# Designing a minibinder against an L,D-transpeptidase domain

The target is an L,D-TPase catalytic domain-containing protein from Hyphomicrobiales.

Target sequence: MNFSEAEPKGSIVINTAERRLYYILGNGKALRYAVGVGKEGLEWAGRDTISSKKSWPEWRPPGEMRSREATKGRLLPARVEGGPNNPLGARALYIGNTLYRVHGTNQPWTVGQANSSGCIRMTNEDVIDLYDRVKVGAQIIVRH

Starting binder: RYFSPETFLFLIFQPEGEQSPLDYARENFDEMYEMMNEYIKDPKNRKLFLKQYGFKDLEDYEEFMKEFKEYLQ

Co-folded model of the target and the binder:
């Protein structure tokens, strides 16, 4: 699709208000993906780089959640193995030295919606496509 | 089915902040269920969804969601 952003080829631009992610192809063109934006996805805006990529990442429930459930007699796992039922889904792209992530999901129906949890979620099909294109070191710009 | 109601709650309804998963699900179940049902209107999505969660068919899915709604009470 046509795209007027002046960012380098191979960059990622996220507009959380639009709930869209753009992968810059160059020559005024980009690939456009729908995203879900969770609370963590709104805690940061700016420019950084993709620091690492993971296929079928493990998910670590928040420590606060684990502690709260333990007081109620429920022992949650410290980590959930990668897999289609994992909240992070098929792939994760990590940003800088932060925990800000672009990742898949086990809830594709929430993609394109507001108020989902997590950072930036995509369908597994879309994040696999993006993952295969994006290089570690690529620029990422997040705007609200 | 691959999930009990408790596991489904934990994996699907992850609240923001200090809200418990149960309270979050009680407040948001109807919206989530509506989004899920819209998603599975597409036969491709339906097939993937049923396979991902281990439902035999839509009747099994509907029965589970009724059971889950009762679990939230």
């Amino acid at each position: 699709m046509n795209f007027s952003e002046a960012e380098p080829k191979g960059s990622i631009v996220i507009n959380t208000a639009e709930r869209r992610l753009y992968y810059i192809l160059g020559n005024g063109k980009a690939l456009r993906y729908a995203v879900g934006v969770g609370k963590e996805g709104l805690e940061w805006a700016g420019r950084d780089t993709i620091s690492s990529k993971k296929s079928w990442p493990e998910w670590r429930p928040p420590g606060e959640m684990r502690s709260r459930e333990a007081t109620k007699g429920r022992l949650l796992p410290a980590r959930v193995e990668g897999g289609p039922n994992n909240p992070l889904g098929a792939r994760a792209l990590y940003i800088g030295n932060t925990l800000y992530r672009v990742h898949g999901t086990n809830q594709p129906w929430t993609v394109g919606q507001a108020n989902s949890s997590g950072c930036i979620r995509m369908t597994n099909e879309d994040v696999i496509d993006l993952y295969d294109r994006v290089k570690v070191g690529a620029q990422i710009i997040v705007r609200h | 089915r691959y999930f009990s109601p408790e596991t489904f709650l934990f994996l699907i309804f992850q609240p923001e902040g200090e809200q418990s998963p149960l309270d979050y699900a009680r407040e948001n179940f109807d919206e989530m269920y509506e989004m899920m049902n819209e998603y599975i209107k597409d036969p491709k999505n339906r097939k993937l969804f049923l396979k991902q969660y281990g439902f035999k068919d839509l009747e099994d899915y509907e029965e589970f969601m009724k059971e889950f709604k009762e679990y939230l009470q």

Every structure and outcome here is computed, so the verdicts reflect predicted interface quality rather than measured affinity.

## Around the target's Arg74 and Asn106

We begin with the starting binder as our reference and mutate it with E6N/S20W/F49M. Binder Glu6 forms a salt bridge with the target's Arg74, Ser20 grazes its Arg68 and Lys72, and Phe49 rests on its Trp109. Predicted binding is reduced. The candidate has no reliable placement; losing the charge pair is one possible cause.

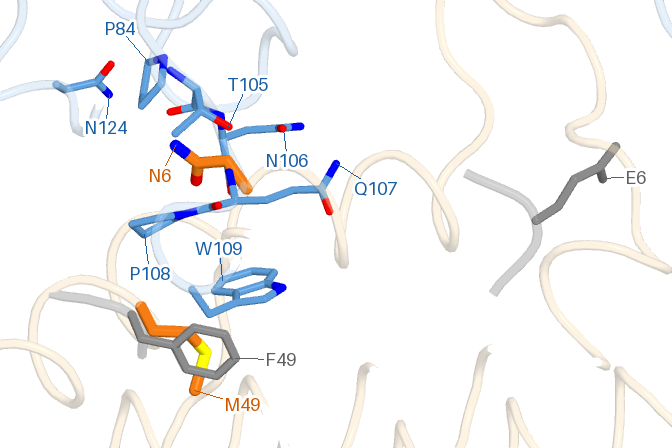
E6N and F49M, overlaid on the earlier pose near target Asn106, Pro108 and Trp109, with old side chains gray, new ones orange and target residues blue. In every panel, a dashed line is a polar contact in that particular model; the text goes by what most predictions agree on, which may be fewer bonds.

Next comes F3Q/I12T/Q52Y. On the target, Phe3 touches Asn85, Ile12 lies against Gln107 with a backbone hydrogen bond, and Gln52 hydrogen-bonds to the backbone of Pro84 and Asn106. The combination is predicted to weaken binding. Its pose is uncertain, but tyrosine may be too bulky to replace glutamine's amide.

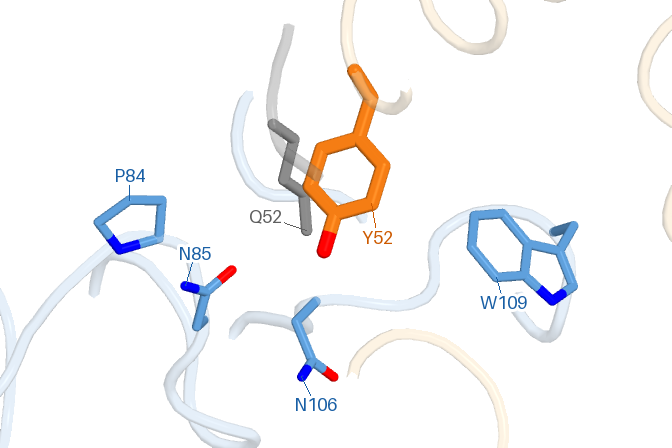
Q52Y beside target Pro84, Asn85, Asn106 and Trp109.

Q14D/E18V/Q52Y pairs that tyrosine with loop mutations. Gln14 sits against the target's Trp59 and Pro87 and makes a backbone hydrogen bond with its Ser117, while Glu18 brushes its Arg68. Predicted binding falls, with no dependable pose. A short, charged aspartate plausibly suits those nonpolar rings poorly.

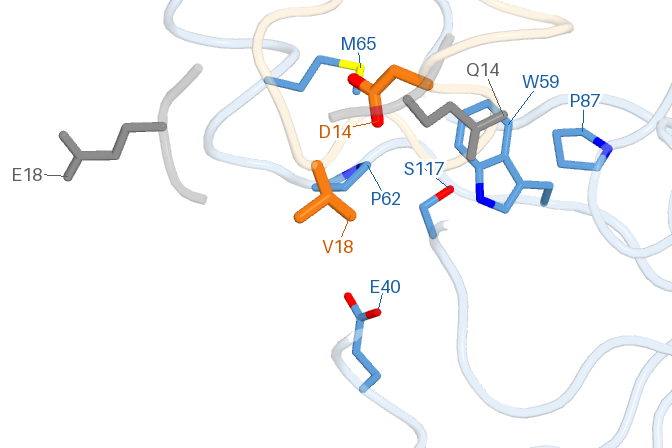
Q14D and E18V, overlaid on the earlier pose near target Trp59, Pro87 and Ser117.

I12L/F49Y/Q52H alters the binder's contacts with target Gln107, Trp109 and the Pro84 and Asn106 backbone, respectively. Here predicted binding is reduced, and the placement is unclear. Histidine, like tyrosine, may lack the geometry for Gln52's hydrogen bonds.

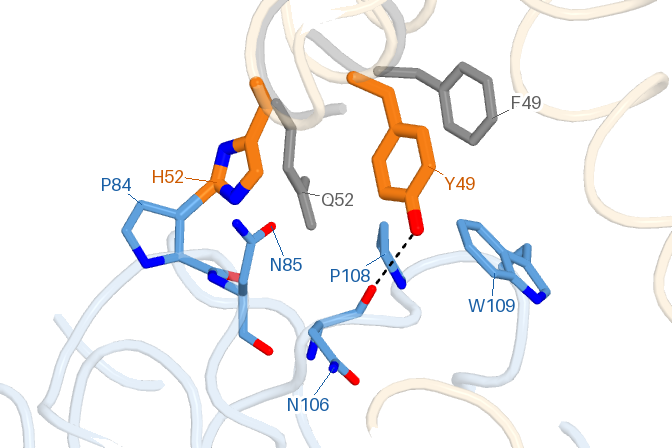
Q52H and F49Y near target Pro84, Asn106 and Trp109.

## The first helix, its loop and their neighbors

Now consider L11A/I12L/E16R. Beside Ile12, Leu11 touches target Pro87 and makes a backbone hydrogen bond to Asn106; Glu16 lies along target Lys39 and hydrogen-bonds to its backbone. We see weaker predicted binding and no settled pose. Alanine offers less nonpolar surface, and arginine could repel the lysine.

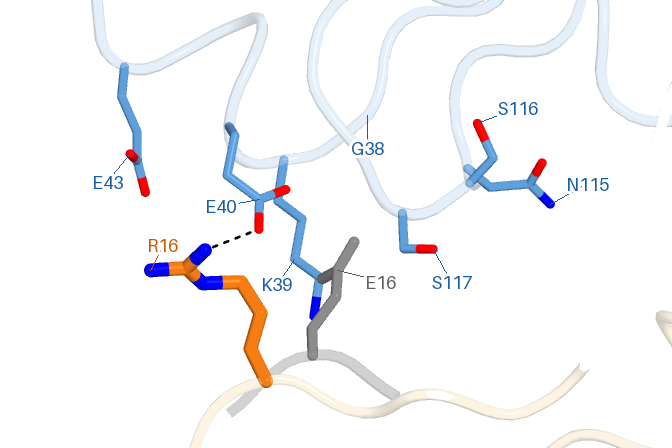
E16R near target Lys39, Glu40 and Ser116.

I12F/Q14A/M35A changes the residues facing target Gln107 and Trp59, along with Met35, which leans on target Trp109 and Gln113 from the second helix. Predicted binding drops. No trustworthy complex emerges, perhaps because the alanines give up too much packing.

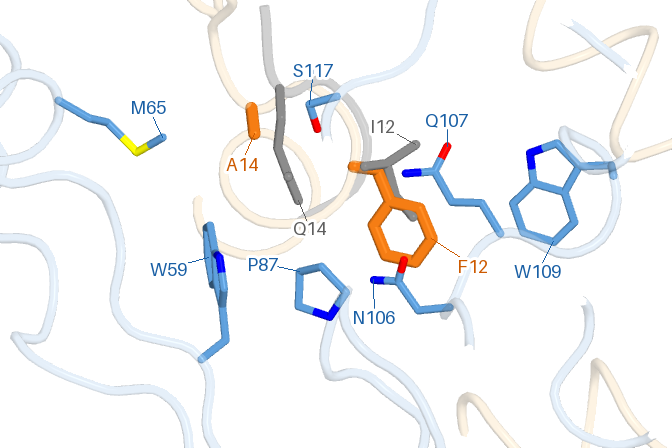
I12F and Q14A among target Trp59, Pro87, Gln107 and Trp109.

Q14P/M35A/Y53F revisits Gln14 and Met35 and adds Tyr53, which touches target Trp109 and hydrogen-bonds to the Asn106 backbone. This candidate is predicted to weaken binding, and its position is unresolved. Proline may fail to reproduce Gln14's packing and backbone geometry.

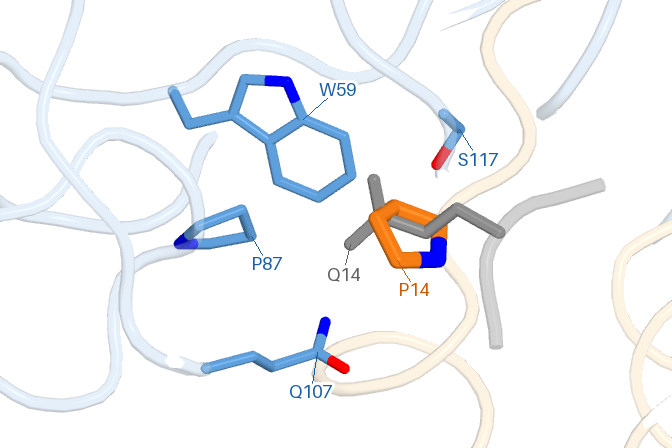
Q14P near target Trp59, Pro87 and Ser117.

In I12T/E18A/M36I, the old residues touch target Gln107, Arg68 (lightly) and Trp109, respectively. Predicted binding is essentially unchanged, so the reference stays. Thr12 keeps the backbone hydrogen bond, Ile36 still meets the tryptophan, and Ala18 and Gln52 gain backbone hydrogen bonds to target Arg68 and Asn85. These may offset the packing lost at position 12.

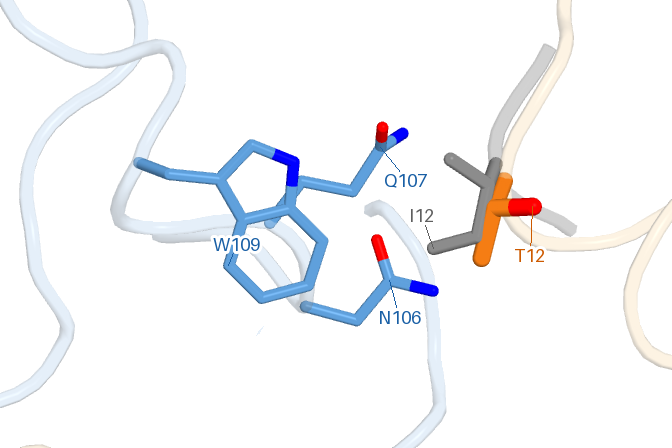
I12T beside target Asn106, Gln107 and Trp109.

Q14D/E18N/M35K replaces Gln14 by target Trp59, Glu18 near target Arg68, and Met35 against target Trp109. The result is reduced predicted binding, without a credible pose. Putting charges at two packing positions could be responsible.

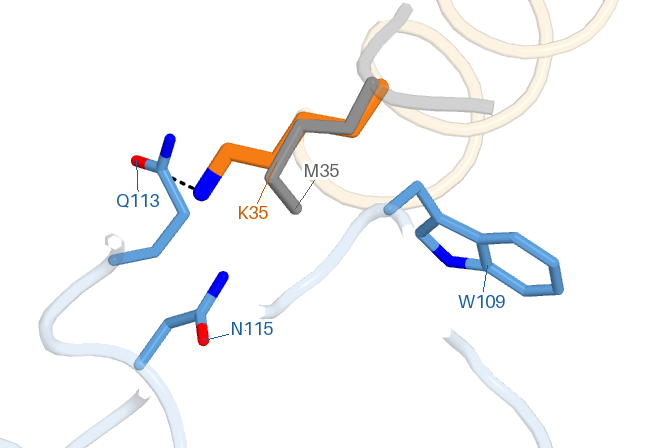
M35K near target Trp109, Gln113 and Asn115.

E6Q/L11E/P21G involves the salt bridge to target Arg74, the leucine on target Pro87, and Pro21, which just reaches target Glu69. Predicted binding declines and the docking is uncertain. Glutamine cannot form a salt bridge, and glutamate probably fits the leucine's site badly.

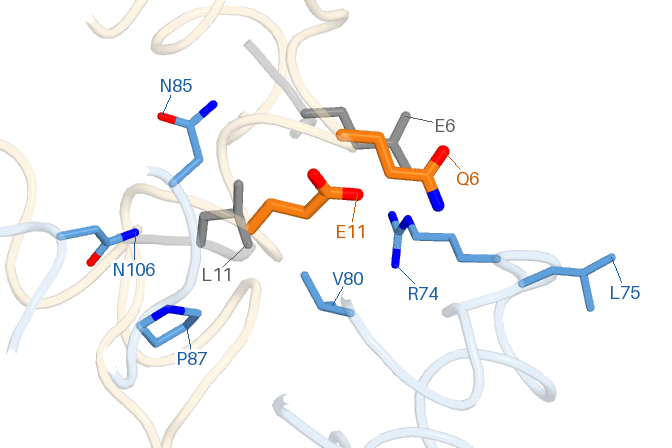
L11E and E6Q near target Arg74, Val80, Pro87 and Asn106.

F3Y/F10G/I12V changes the contacts with target Asn85 and Gln107, plus Phe10, which nestles among target Trp59, Pro61, Met65, Leu76 and Val80. These mutations are predicted to weaken binding. There is no firm pose, but glycine would leave that hydrophobic patch uncovered and could loosen the helix.

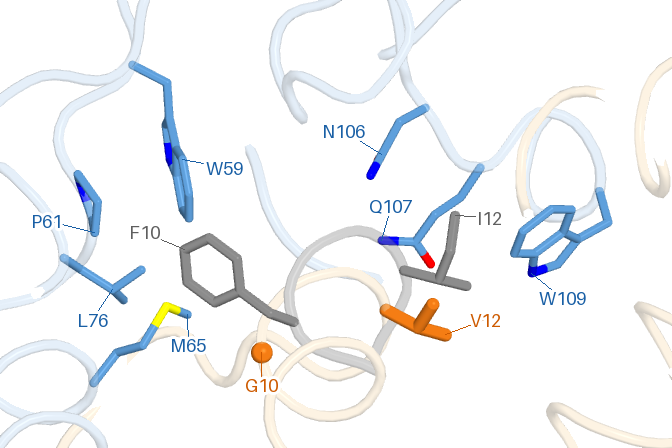
F10G and I12V near target Trp59, Met65, Leu76 and Gln107.

With L11I/Q19E/M35S, we change Leu11 on target Pro87, Gln19 at the fringe of target Arg68, and Met35 on target Trp109. Predicted binding is reduced, and the binder cannot be placed with confidence. Isoleucine's branching or serine's short reach might spoil the packing.

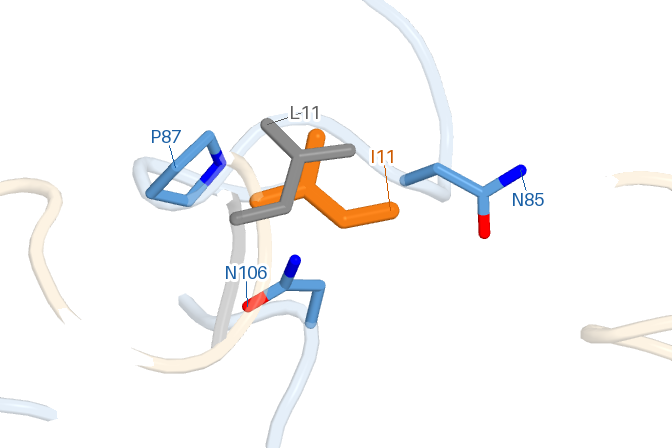
L11I beside target Asn85, Pro87 and Asn106.

## Around the target's Trp109 and Leu76

I12F/E16D/F49L alters the residues lying against target Gln107, Lys39 and Trp109. Predicted binding is improved, and this candidate becomes the reference. Phe12 keeps the backbone hydrogen bond and spreads across target Asn106, Gln107 and Trp109. Asp16 still touches the lysine without hydrogen-bonding to it, Leu49 only skims the tryptophan, and Gln14 and Gln52 lose hydrogen bonds. The ring's broader packing likely outweighs those losses, although I12F did not rescue the earlier candidate containing Q14A/M35A.

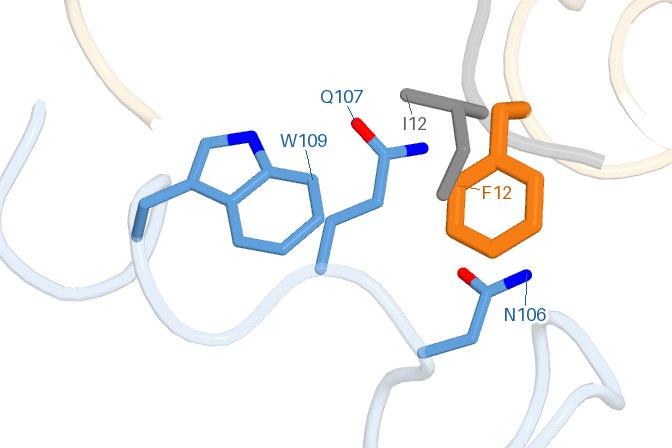
I12F against target Asn106, Gln107 and Trp109.

On this reference we try F10I/P21Y/M35Q. Phe10 covers the target's hydrophobic patch, Pro21 touches its Met65 and Glu69, and Met35 meets its Trp109, Thr110 and Gln113. The set is predicted to strengthen binding and is carried forward. Ile10 covers less, keeping target Trp59, Leu76 and Pro77, while Tyr21 retains proline's contacts, reaches Leu76 and adds a backbone hydrogen bond to Glu69. Gln35 stays on target Trp109 and hydrogen-bonds to Gln113. Elsewhere, Leu9 and Ser20 gain packing on target Arg74 and Lys72. Sharing the patch between two side chains may help, though no mutation is tested alone.

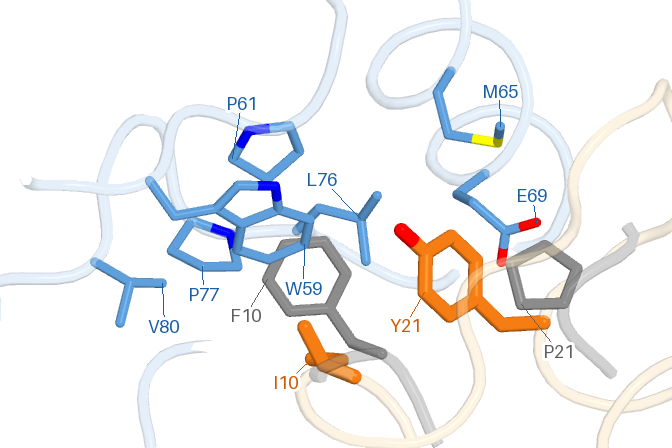
F10I and P21Y among target Trp59, Met65, Glu69, Leu76 and Pro77.

Then comes L11E/E18S/Y21W. Leu11 now touches target Trp59, Val80, Asn85 and Pro87; Glu18 grazes target Arg68 and Lys72; Tyr21 has the contacts just described. Predicted binding is sharply reduced, with no reliable pose. Burying glutamate in a largely nonpolar site is a likely cost, and the larger tryptophan may add crowding.

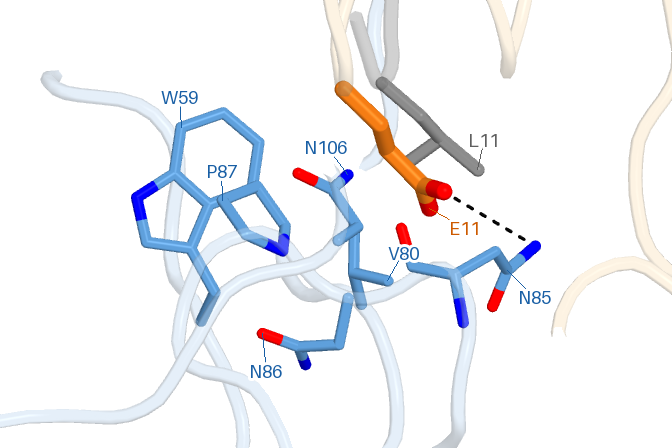
L11E among target Trp59, Val80, Asn85 and Pro87.

In M32Q/Y53L/K56E, Met32 and Tyr53 both touch target Trp109, the tyrosine also hydrogen-bonds to the target's Asn106 backbone, and Lys56 has no consistent partner. Predicted binding improves, giving us a new reference. Gln32 keeps the tryptophan contact and hydrogen-bonds to target Gln107. Leu53 merely brushes target Asn85, and Glu56 stays clear. Leu49 now packs against the tryptophan, while Gln35's hydrogen bond and some Leu11 packing disappear. The new polar contact may contribute, but this mixed exchange does not fully explain the gain.

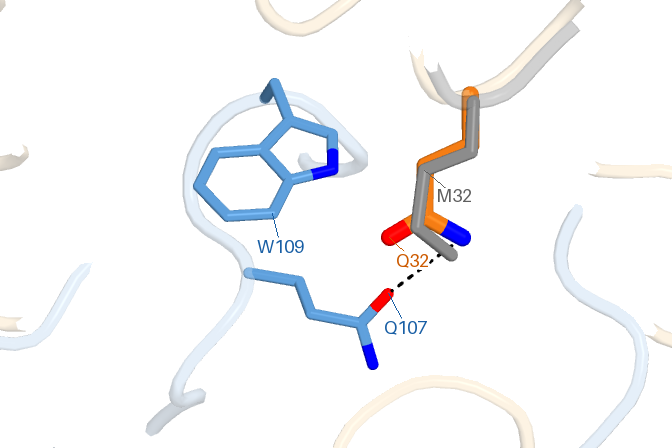
M32Q beside target Gln107 and Trp109.

## From the target's Lys39 to its Asn85

P5I/D16P/E18G changes Pro5, which has no regular contact, Asp16 on target Lys39, and Glu18, which lies on target Arg68 near the like-charged Glu64. Predicted binding holds about level, and we keep the reference. Ile5 remains unengaged, while Pro16 and Gly18 touch the target only faintly. Gly17 loses a backbone hydrogen bond to target Arg68, but Leu11 regains packing and Gln14 regains its bond to target Ser117. Gains and losses seem to cancel.

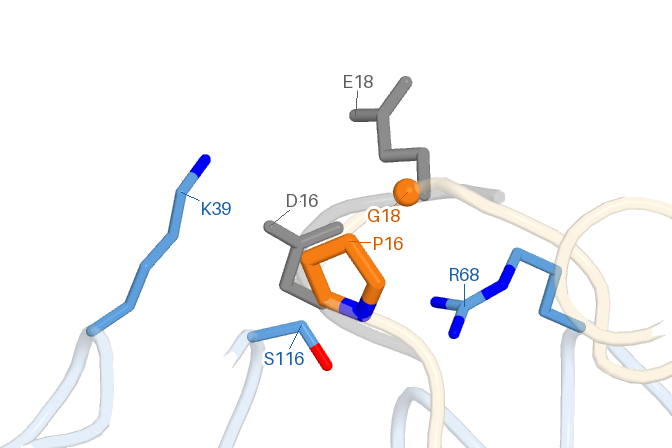
D16P and E18G near target Lys39, Arg68 and Ser116.

L9G/F12I/L49K replaces Leu9 on target Arg74, Phe12 across target Asn106, Gln107 and Trp109, and Leu49 on that same tryptophan. The candidate is predicted to weaken binding greatly and lacks a convincing pose. Restoring the original isoleucine while removing both leucines probably strips away too much nonpolar contact.

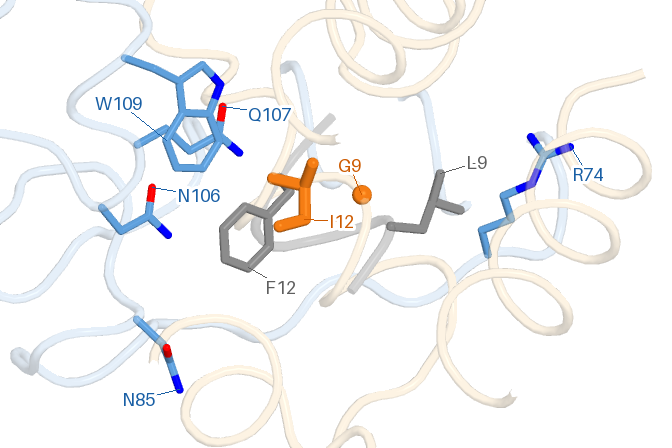
F12I and L9G near target Arg74, Asn106, Gln107 and Trp109.

F12Y/D16S/L49I acts on that same phenylalanine, on Asp16 against target Lys39, and on Leu49 against target Trp109. Predicted binding is improved, and the mutations are kept. Tyr12 preserves the ring's contacts and adds a hydrogen bond to target Asn85. Ser16 touches target Lys39 and Ser116, hydrogen-bonding to the latter's backbone, and Ile49 meets both target Pro108 and Trp109. Each plausibly helps by extending an existing contact, even as Gln32 loses its packing on the tryptophan.

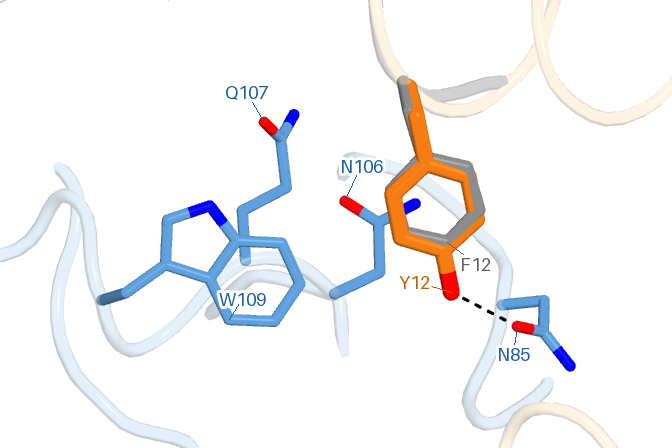
F12Y among target Asn85, Asn106, Gln107 and Trp109.

## The whole interface

That candidate is the best overall, with a confidently modelled interface and predicted binding far stronger than at the start. It carries F10I/I12Y/E16S/P21Y/M32Q/M35Q/F49I/Y53L/K56E.

Final binder: RYFSPETFLILYFQPSGEQSYLDYARENFDEQYEQMNEYIKDPKNRKLILKQLGFEDLEDYEEFMKEFKEYLQ

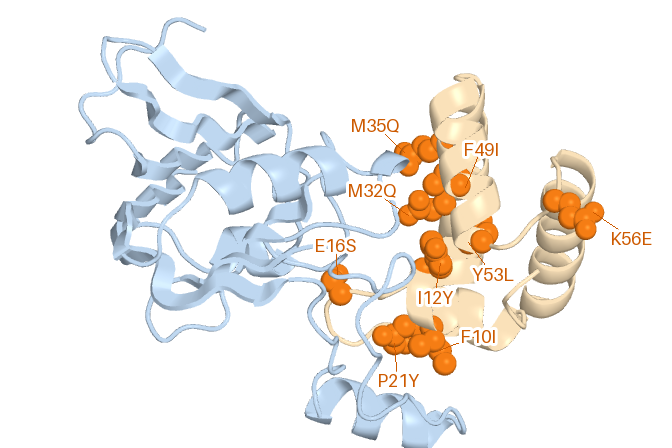
The final complex, with the target pale blue, the binder pale orange and side chains that differ from the start as orange spheres.

So what does this target want? Because mutations came in groups, each preference is an inference. Around the target's Trp109, the predictions favor an aromatic ring at binder position 12, preferably a tyrosine that also reaches Asn85, and a branched aliphatic residue at 49, supported by Met36 and Tyr39. Glutamines at 32 and 35 supply hydrogen bonds around this patch. On the target's Trp59, Leu76 and Val80 surface, the predictions favor nonpolar residues at 10 and 11, with tyrosine at 21. A small serine at 16 suits the target's Ser116 backbone.

The predictions also favor keeping Glu6 opposite target Arg74, along with Leu11, Gln14 and Gln52, since every candidate replacing one of them fares worse. Position 18 looks more tolerant. They argue against glycine at 9 or 10, very short side chains at 35, arginine at 16, and charges at packing positions 11, 14, 35 and 49.